Changes to a nanobody designed against a GNAT family N-acetyltransferase

Target, a GNAT family N-acetyltransferase from Bacilli: MIDIKKTDELTPQELVTIFKERTKVFVVEQTCYYQEVDDDDYHCFHVRLLNDQTNELMAYSRIMQKDGYVTFGRVLVVERFRKQGLGKQLLSAVLAFIAANFPGQDVEIEAQAHLTKFYGSFGFKQTSEVYLLDNIPHCQMRLTAANI

Starting nanobody, numbered sequentially along the chain: EVQLVESGGGVVQPGGSLRLSCAASGFTSPALVMYWYRQAAGIERELIASIYYPGFTEYVKSVKGRFTISRDNSENTMYLQMNSLRAEDTGLYYCAKNVFTVSGGTYTVRKDDIYWGQGTLVTVSS

Predicted starting complex, target first:
């Protein structure tokens, strides 16, 4: 099941689950110390892939409208659900939601450099050289509104 | 009302080509993913190609390199270009579609929310 809600539409238990899985991946697994839960979490759309039988969180991303563009981040697949194509399903849901709710806006992301082919297969184009963000190689990528 | 209609099936010689179309109507939200399935006589339907919004594609080994799935989002139509056809490609070809379901200001998609077409017959014979 794919579920997309604004922050104020989630229960406290749903939010705790999201932040638990995010900090596990982005802080603990990646050994990166930073403000993982931030001010964008007040005003974003939370995309959740939920197991149909158990209601467990399987994959997640957040979508944020910025000034003149849309972005998404915190793209994760929960470890035990990896290698089942959920990353593709998640990204397709994110882009379909953006097309429906933010027509005419470009999508801009900070992608981990090893995922440029993955995002490229959805039409994203690299718009910066590779740089380090929290010691992990990243680049900027853009999907223009005409290509959504 | 929601409808999927396949067309373009027919009889073709081995090594030939066909282009299948799937026209969708009555949908109010973007398709998350669209599929082509095929069913040979006496066998269960098998997934052969998928296209995820806005255009990411996947294929099973038996058709990869020979079949191309594509979509026209403006006409809400999906296509399957089939080249280098073989006798084992004979069967009924179905299109299928997942969409978002809107409930209470949220978007939900269940994996069982799949809409099916009626099928179009492809026969590869000499």
């Amino acid at each position: 099941m794919i579920d997309i809600k604004k922050t104020d539409e989630l229960t406290p238990q749903e939010l705790v689950t999201i932040f638990k899985e995010r900090t596990k991946v982005f802080v603990v697994e990646q050994t990166c110390y930073y403000q993982e839960v931030d001010d964008d979490d007040y005003h974003c759309f939370h995309v959740r892939l939920l197991n149909d039988q158990t209601n467990e969180l399987m994959a997640y991303s957040r979508i944020m409208q910025k000034d003149g563009y849309v972005t998404f981040g915190r793209v994760l697949v929960v470890e035990r659900f990896r290698k089942q194509g959920l990353g593709k399903q998640l990204l397709s849901a994110v882009l379909a939601f953006i097309a429906a709710n933010f027509p005419g806006q470009d999508v801009e992301i900070e992608a981990q450099a090893h995922l440029t082919k993955f995002y490229g297969s959805f039409g994203f184009k690299q718009t910066s050289e590779v740089y380090l963000l929290d010691n992990i190689p990243h680049c900027q990528m853009r999907l223009t509104a005409a290509n959504i | 009302e929601v409808q999927l209609v396949e067309s373009g099936g027919g009889v073709v010689q081995p090594g030939g080509s066909l282009r299948l179309s799937c026209a969708a109507s009555g949908f109010t939200s973007p398709a998350l993913v669209m599929y082509w399935y095929r069913q040979a006589a006496g066998i269960e339907r098998e997934l052969i190609a998928s296209i995820y919004y806005p255009g990411f594609t996947e294929y099973v080994k038996s058709v990869k390199g020979r079949f191309t799935i594509s979509r026209d989002n403006s006409e809400n139509t999906m296509y399957l270009q089939m080249n280098s056809l073989r006798a084992e490609d004979t069967g009924l070809y179905y299109c299928a579609k997942n969409v978002f379901t809107v409930s209470g200001g949220t978007y939900t998609v269940r994996k069982d929310d799949i809409y099916w077409g009626q099928g179009t017959l492809v026969t590869v014979s000499s």

All structures and outcomes here are computed predictions, and none has been confirmed by experiment.

1. Q: The binder's Y52, in CDR2, rests on target Q89 and S92, and its F100, in CDR3, on target A93, A96 and F97. Do Y to H at position 52 and F to M at position 100 together disrupt association?
A: Yes, association is predicted to be disrupted, so the starting design remains the parent sequence. The mutant cannot be placed reliably. Smaller side chains may cover this helical surface less well, but neither change can be blamed individually.

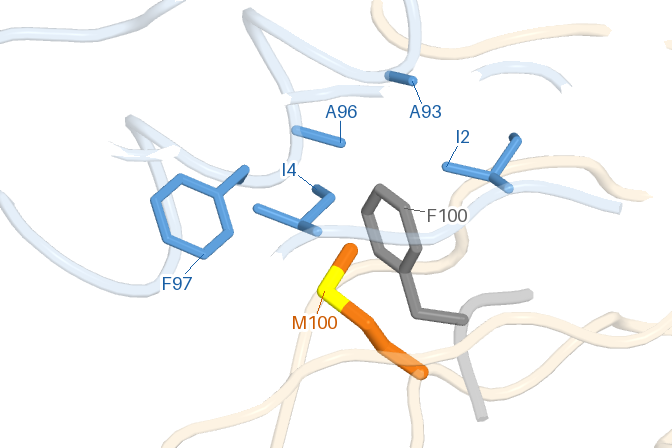
F to M at position 100, with the old side chain gray, the new one orange, and target I2, I4, A93, A96 and F97 blue. Each close-up shows one of several predicted models, with close polar atoms joined by dashes; the text goes by what most predictions agree on, which may be fewer bonds.

2. Q: Binder Y53 touches target L95, A96, A99 and I148 and has a backbone hydrogen bond to S92, while binder F100 covers target A93, A96 and F97. Could you help me understand how Y to D at position 53 with F to Y at position 100 affects recognition?
A: Predicted recognition suffers, and the parent sequence stays. No dependable binding arrangement emerges. Either a carboxylate or an added hydroxyl could be costly to bury against these nonpolar residues.

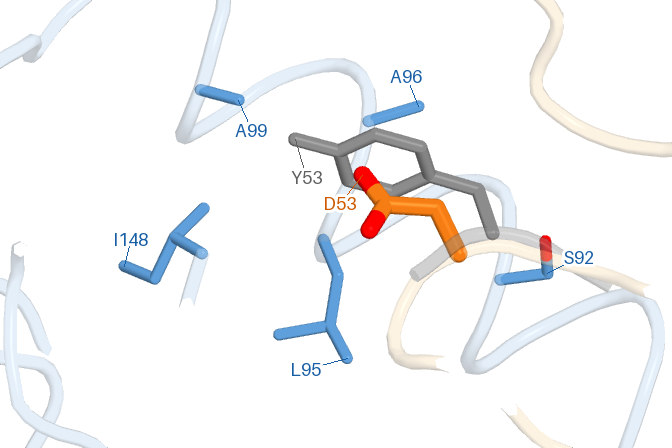
Y to D at position 53, laid onto the parent's pose, with target S92, L95, A96, A99 and I148.

3. Q: I'd be obliged if you could tell me whether F to R at position 100 alone, replacing the ring against target A93, A96 and F97, improves affinity.
A: No, predicted affinity drops, and the change is discarded. The mutant's placement is uncertain, but a charged side chain probably suits this hydrophobic patch poorly.

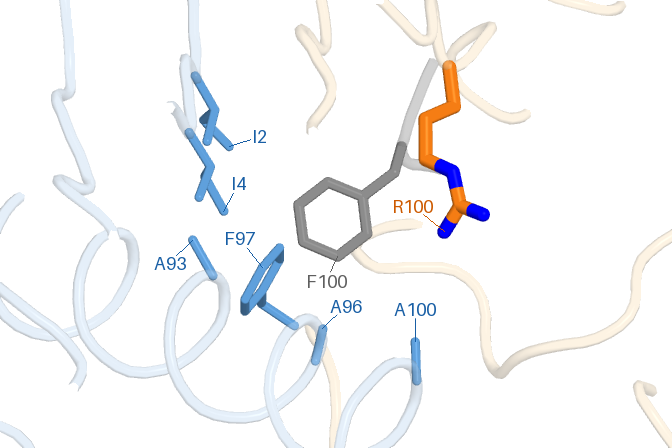
F to R at position 100, with target I2, I4, A93, A96, F97 and A100.

4. Q: Does Y to K at position 52, replacing the ring on target Q89 and S92, disrupt association?
A: Yes, modelled association is disrupted, and Y52 stays. There is no trustworthy complex to inspect. Lysine lacks a flat face to lay against the helix, and its charge may be unwelcome near target K88.

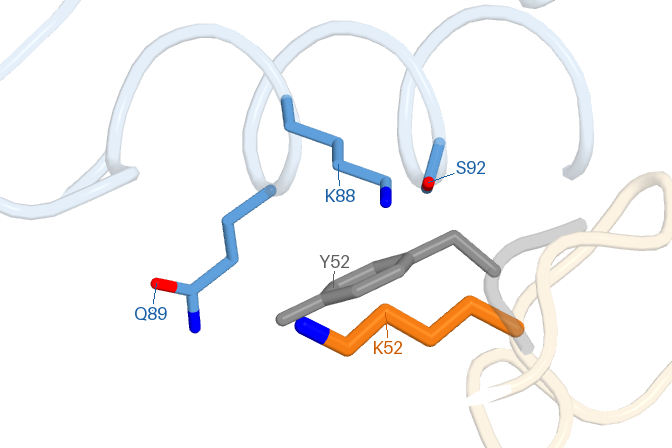
Y to K at position 52, with target K88, Q89 and S92.

5. Q: Binder F56, in CDR2, lies against target K88, S121 and F122. I wonder what F to E at position 56 does to recognition.
A: Recognition is predicted to suffer, so F56 stays. The mutant finds no convincing position. Glutamate could in principle pair with target K88, but losing the ring's nonpolar contact probably matters more.

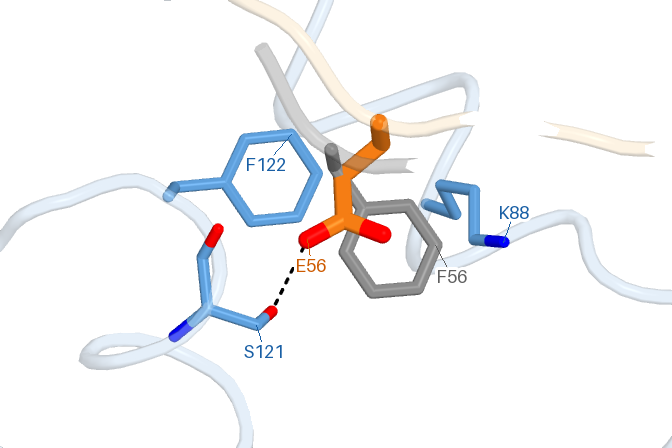
F to E at position 56, with target K88, S121 and F122.

6. Q: Binder F100 covers target A93, A96 and F97. Binder Y107, also in CDR3, touches target I4, F97 and N101, hydrogen bonding to N101 and the I4 backbone. Does F to K at position 100 with Y to R at position 107 improve affinity?
A: No, computed affinity drops, and both changes are discarded. The new contacts are uncertain. Placing positive charges around target F97 is a plausible cause, though their separate effects are unknown.

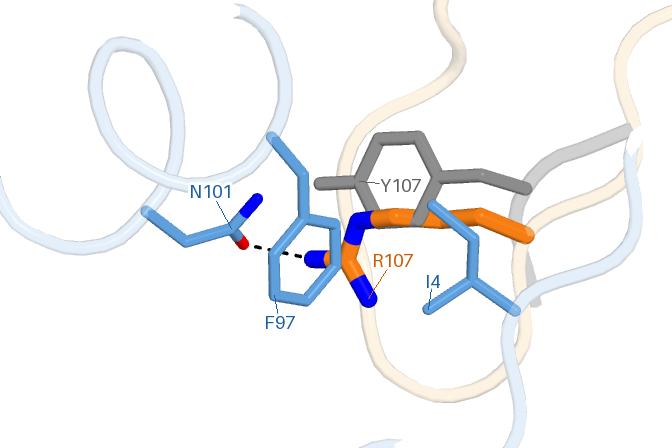
Y to R at position 107, with target I4, F97 and N101.

7. Q: Binder Y52 meets target Q89 and S92, and binder Y107 meets target I4, F97 and N101. Does Y to R at position 52 with Y to A at position 107 disrupt association?
A: Yes, association is expected to be disrupted, and the parent sequence stands. No reliable pose results. Arginine brings charge near target K88 and alanine removes a broad contact surface, so either could be responsible.

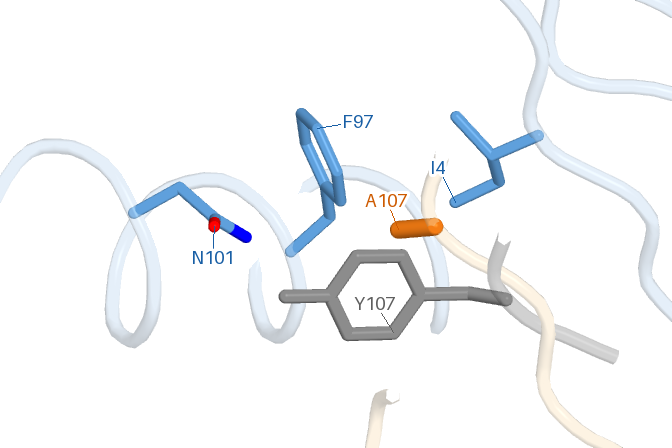
Y to A at position 107, with target I4, F97 and N101.

8. Q: Binder V109, in CDR3, presses against I2 in a target strand, and their backbones share a hydrogen bond. Could you explain the effect of V to A at position 109 on recognition?
A: Predicted recognition improves, and this mutant becomes the parent sequence. Alanine keeps the backbone bond while giving up the close packing. A smaller side chain may let the two backbones settle together more easily.

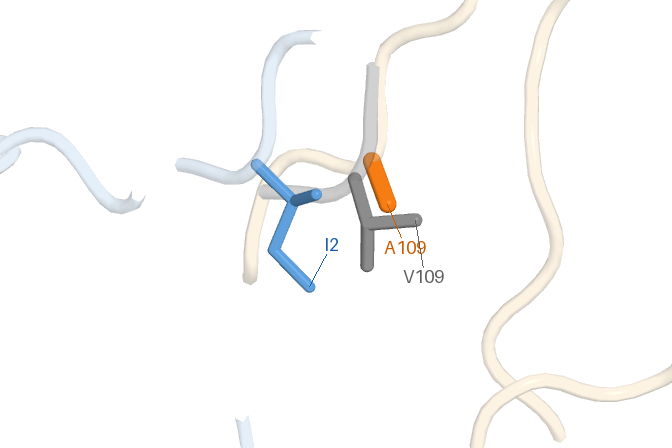
V to A at position 109, with target I2.

9. Q: Binder Y53 touches target L95, A96, A99 and I148, with hydrogen bonds to S92 and the I148 backbone. Could you tell me whether Y to R at position 53 improves affinity?
A: No, predicted affinity is steady, and Y53 stays. Arginine reproduces those contacts, probably because its long stem and polar tip can stand in for tyrosine's ring and hydroxyl. Elsewhere, binder F100 gains contact with target I2, and binder Y52 eases off target Q89.

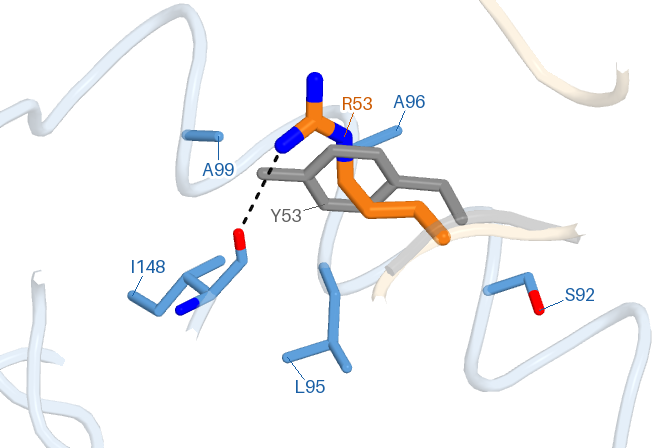
Y to R at position 53, with target S92, L95, A96, A99 and I148.

10. Q: Binder L32, in CDR1, sits against target I2 and A93. Does L to F at position 32 disrupt association?
A: No, modelled association is essentially unaffected, and L32 stays. Phenylalanine touches the same residues, suggesting that the site accepts a larger hydrophobic group without rewarding it.

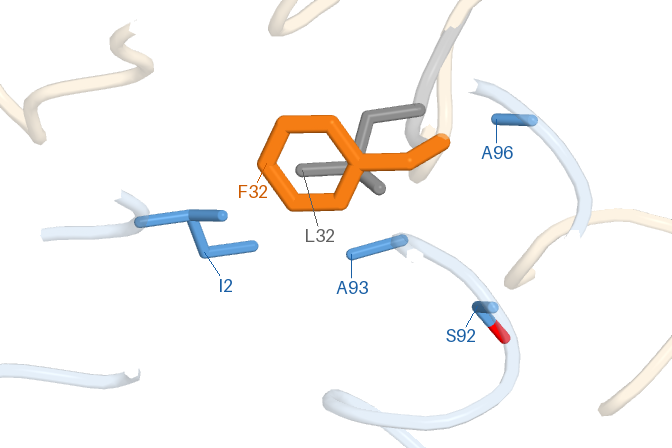
L to F at position 32, with target I2, S92, A93 and A96.

11. Q: Binder Y53 spans target L95, A96, A99 and I148 and bonds to S92 and I148. I wonder how Y to N at position 53 affects recognition.
A: Predicted recognition looks essentially the same, and the parent sequence is retained. Asparagine reaches only target L95 and A96 and loses the hydrogen bonds. Binder P54 now meets target I148, while binder Y52, F100 and Y107 each shed some contact. The tyrosine's extra interactions appear dispensable.

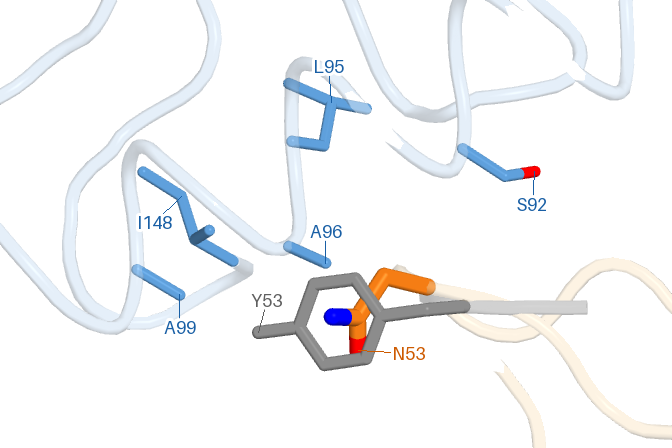
Y to N at position 53, with target S92, L95, A96, A99 and I148.

12. Q: Binder G105, in CDR3, only grazes target E9. I'd be grateful to know whether G to T at position 105 improves affinity.
A: Yes, predicted affinity improves, making this the parent sequence. Threonine rests against target K6. It may help by adding contact along the target strand, or by stiffening a loop that glycine leaves flexible.

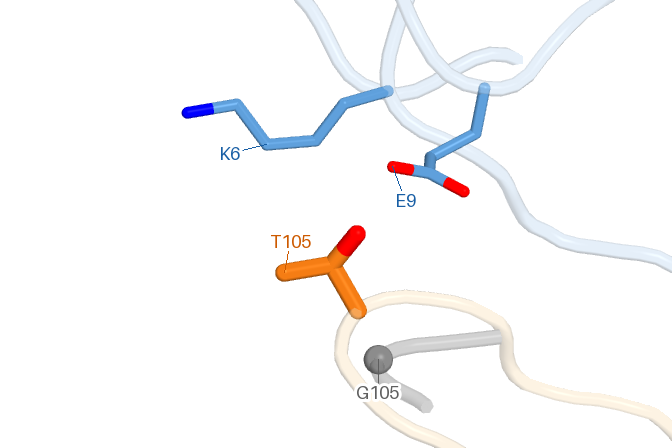
G to T at position 105, with target K6 and E9.

13. Q: Binder P54, in CDR2, leans on target F122, while binder D112, in CDR3, has no lasting target contact. Do P to G at position 54 and D to S at position 112 disrupt association?
A: No, association is predicted to be promoted, and both changes enter the parent sequence. G54 only brushes target F122, and S112 makes no consistent contact. Binder F56 and A109 lose packing against target F122 and I2, respectively. The contacts do not explain the gain, and neither change can be credited alone.

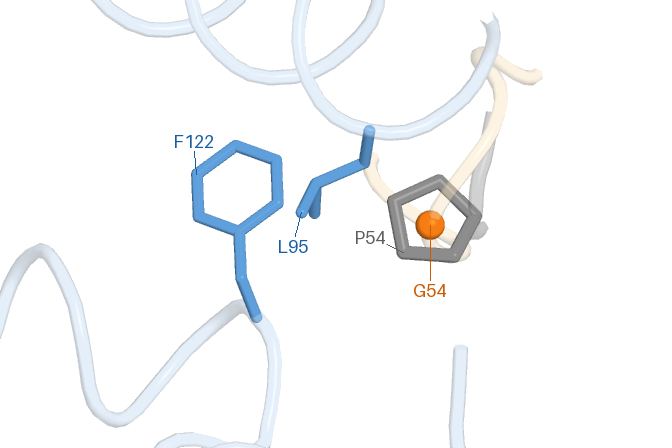
P to G at position 54, with target L95 and F122.

14. Q: Binder Y107 lies on target F97 and N101, hydrogen bonding to N101 and the I4 backbone. Could you help me understand what Y to F at position 107 does to recognition?
A: Computed recognition looks much the same, so Y107 stays. Phenylalanine keeps the ring contacts and backbone bond but loses the bond to target N101, suggesting that the hydroxyl contributes little. Target I2 gains packing from binder A109 and loses it from binder L32.

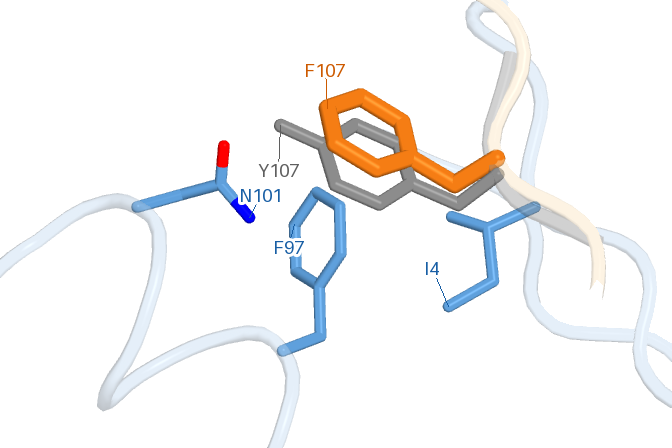
Y to F at position 107, with target I4, F97 and N101.

15. Q: Binder A109 pairs with target I2 through a backbone hydrogen bond. Would you tell me whether A to I at position 109 improves affinity?
A: No, predicted affinity drops sharply, and A109 stays. Isoleucine keeps the bond and adds packing against target I2, while binder L32, F56 and E58 also gain contacts. Those gains do not account for the loss. Since valine also fares worse than alanine, a bulky, branched side chain may strain the backbone pairing.

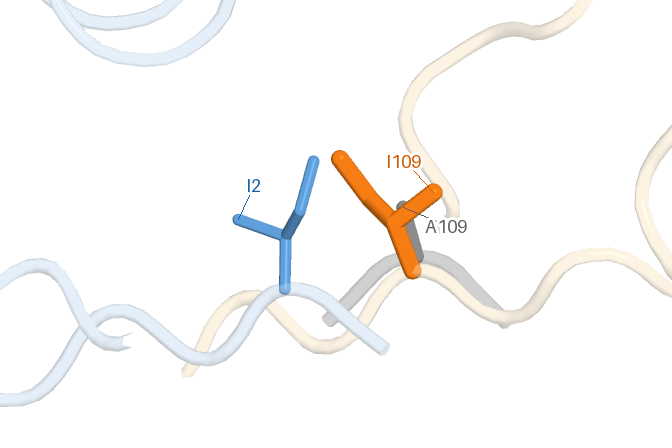
A to I at position 109, with target I2.

16. Q: Binder Y52 touches target Q89 and S92 and hydrogen bonds to Q89, while binder F100 touches target I4, A96 and F97. Do Y to W at position 52 and F to W at position 100 disrupt association?
A: No, modelled association is promoted, and this mutant becomes the parent sequence. W52 covers target Q89 and S92 without the hydrogen bond, and W100 merely skims target A96. Binder L32 gains contact with target S92, binder T105 reaches target F45, and binder T106 hydrogen bonds to target E9. The benefit may come from a broader ring at 52, a shift in CDR3, or both.

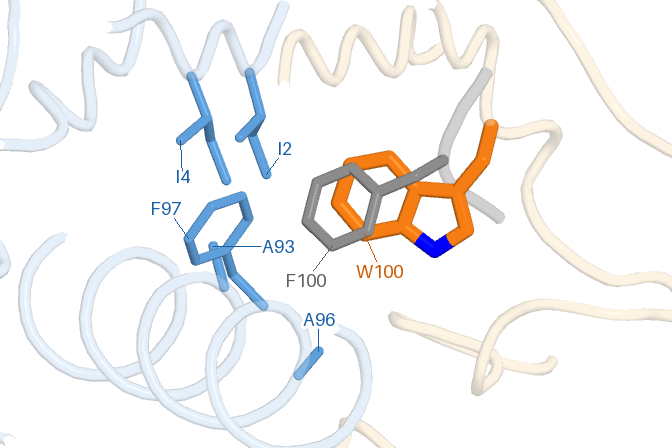
F to W at position 100, with target I2, I4, A93, A96 and F97.

17. Q: Binder W52 lies across target Q89 and S92. I wonder how W to Y at position 52 affects recognition.
A: Predicted recognition suffers, so W52 stays. Tyrosine touches the same residues, and binder T105 regains contact with target K6. This reversal isolates a benefit from W52, plausibly because its larger ring covers the helix better. Whether W100 helps remains unresolved.

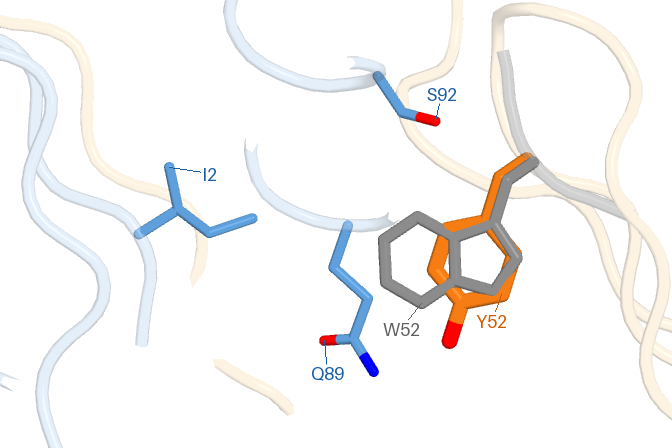
W to Y at position 52, with target I2, Q89 and S92.

The best design overall is mutant 16, which has a confidently modelled interface and is predicted to bind far better than the start. It carries Y to W at position 52, P to G at 54, F to W at 100, G to T at 105, V to A at 109 and D to S at 112.

Final sequence: EVQLVESGGGVVQPGGSLRLSCAASGFTSPALVMYWYRQAAGIERELIASIWYGGFTEYVKSVKGRFTISRDNSENTMYLQMNSLRAEDTGLYYCAKNVWTVSGTTYTARKSDIYWGQGTLVTVSS

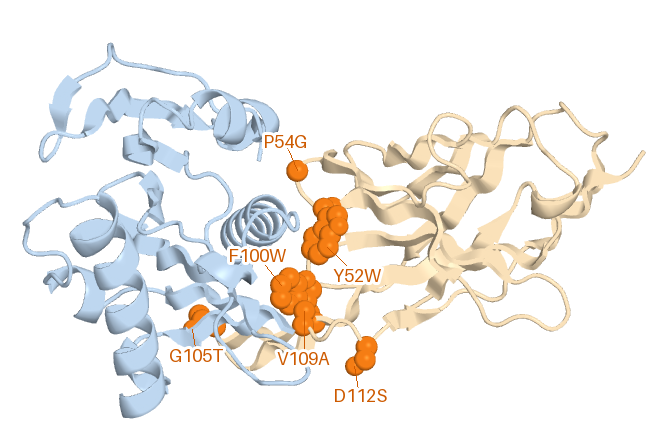
The final complex, with the target pale blue, the binder pale orange, and side chains that differ from the start as orange spheres.

The predictions favor a binder that covers the target's helical face from K88 to N101 with largely aromatic side chains. Binder position 52 does best with tryptophan over target Q89 and S92, and position 56 prefers phenylalanine to glutamate beside target K88 and F122. Position 100 accommodates phenylalanine or, alongside W52, tryptophan. Position 32 accepts leucine or phenylalanine, and position 53 tolerates tyrosine, arginine or asparagine.

Along the target's first strand, the predictions favor backbone pairing of binder 107 and 109 with target I4 and I2. That arrangement suits tyrosine or phenylalanine at 107, a small alanine at 109, and threonine over glycine at nearby 105. Binder G54 and S112 are supported only as a pair.

The predictions argue against lysine at binder position 52, glutamate at 56, arginine at 100 and, above all, a bulky branched residue at 109, even when it adds contacts.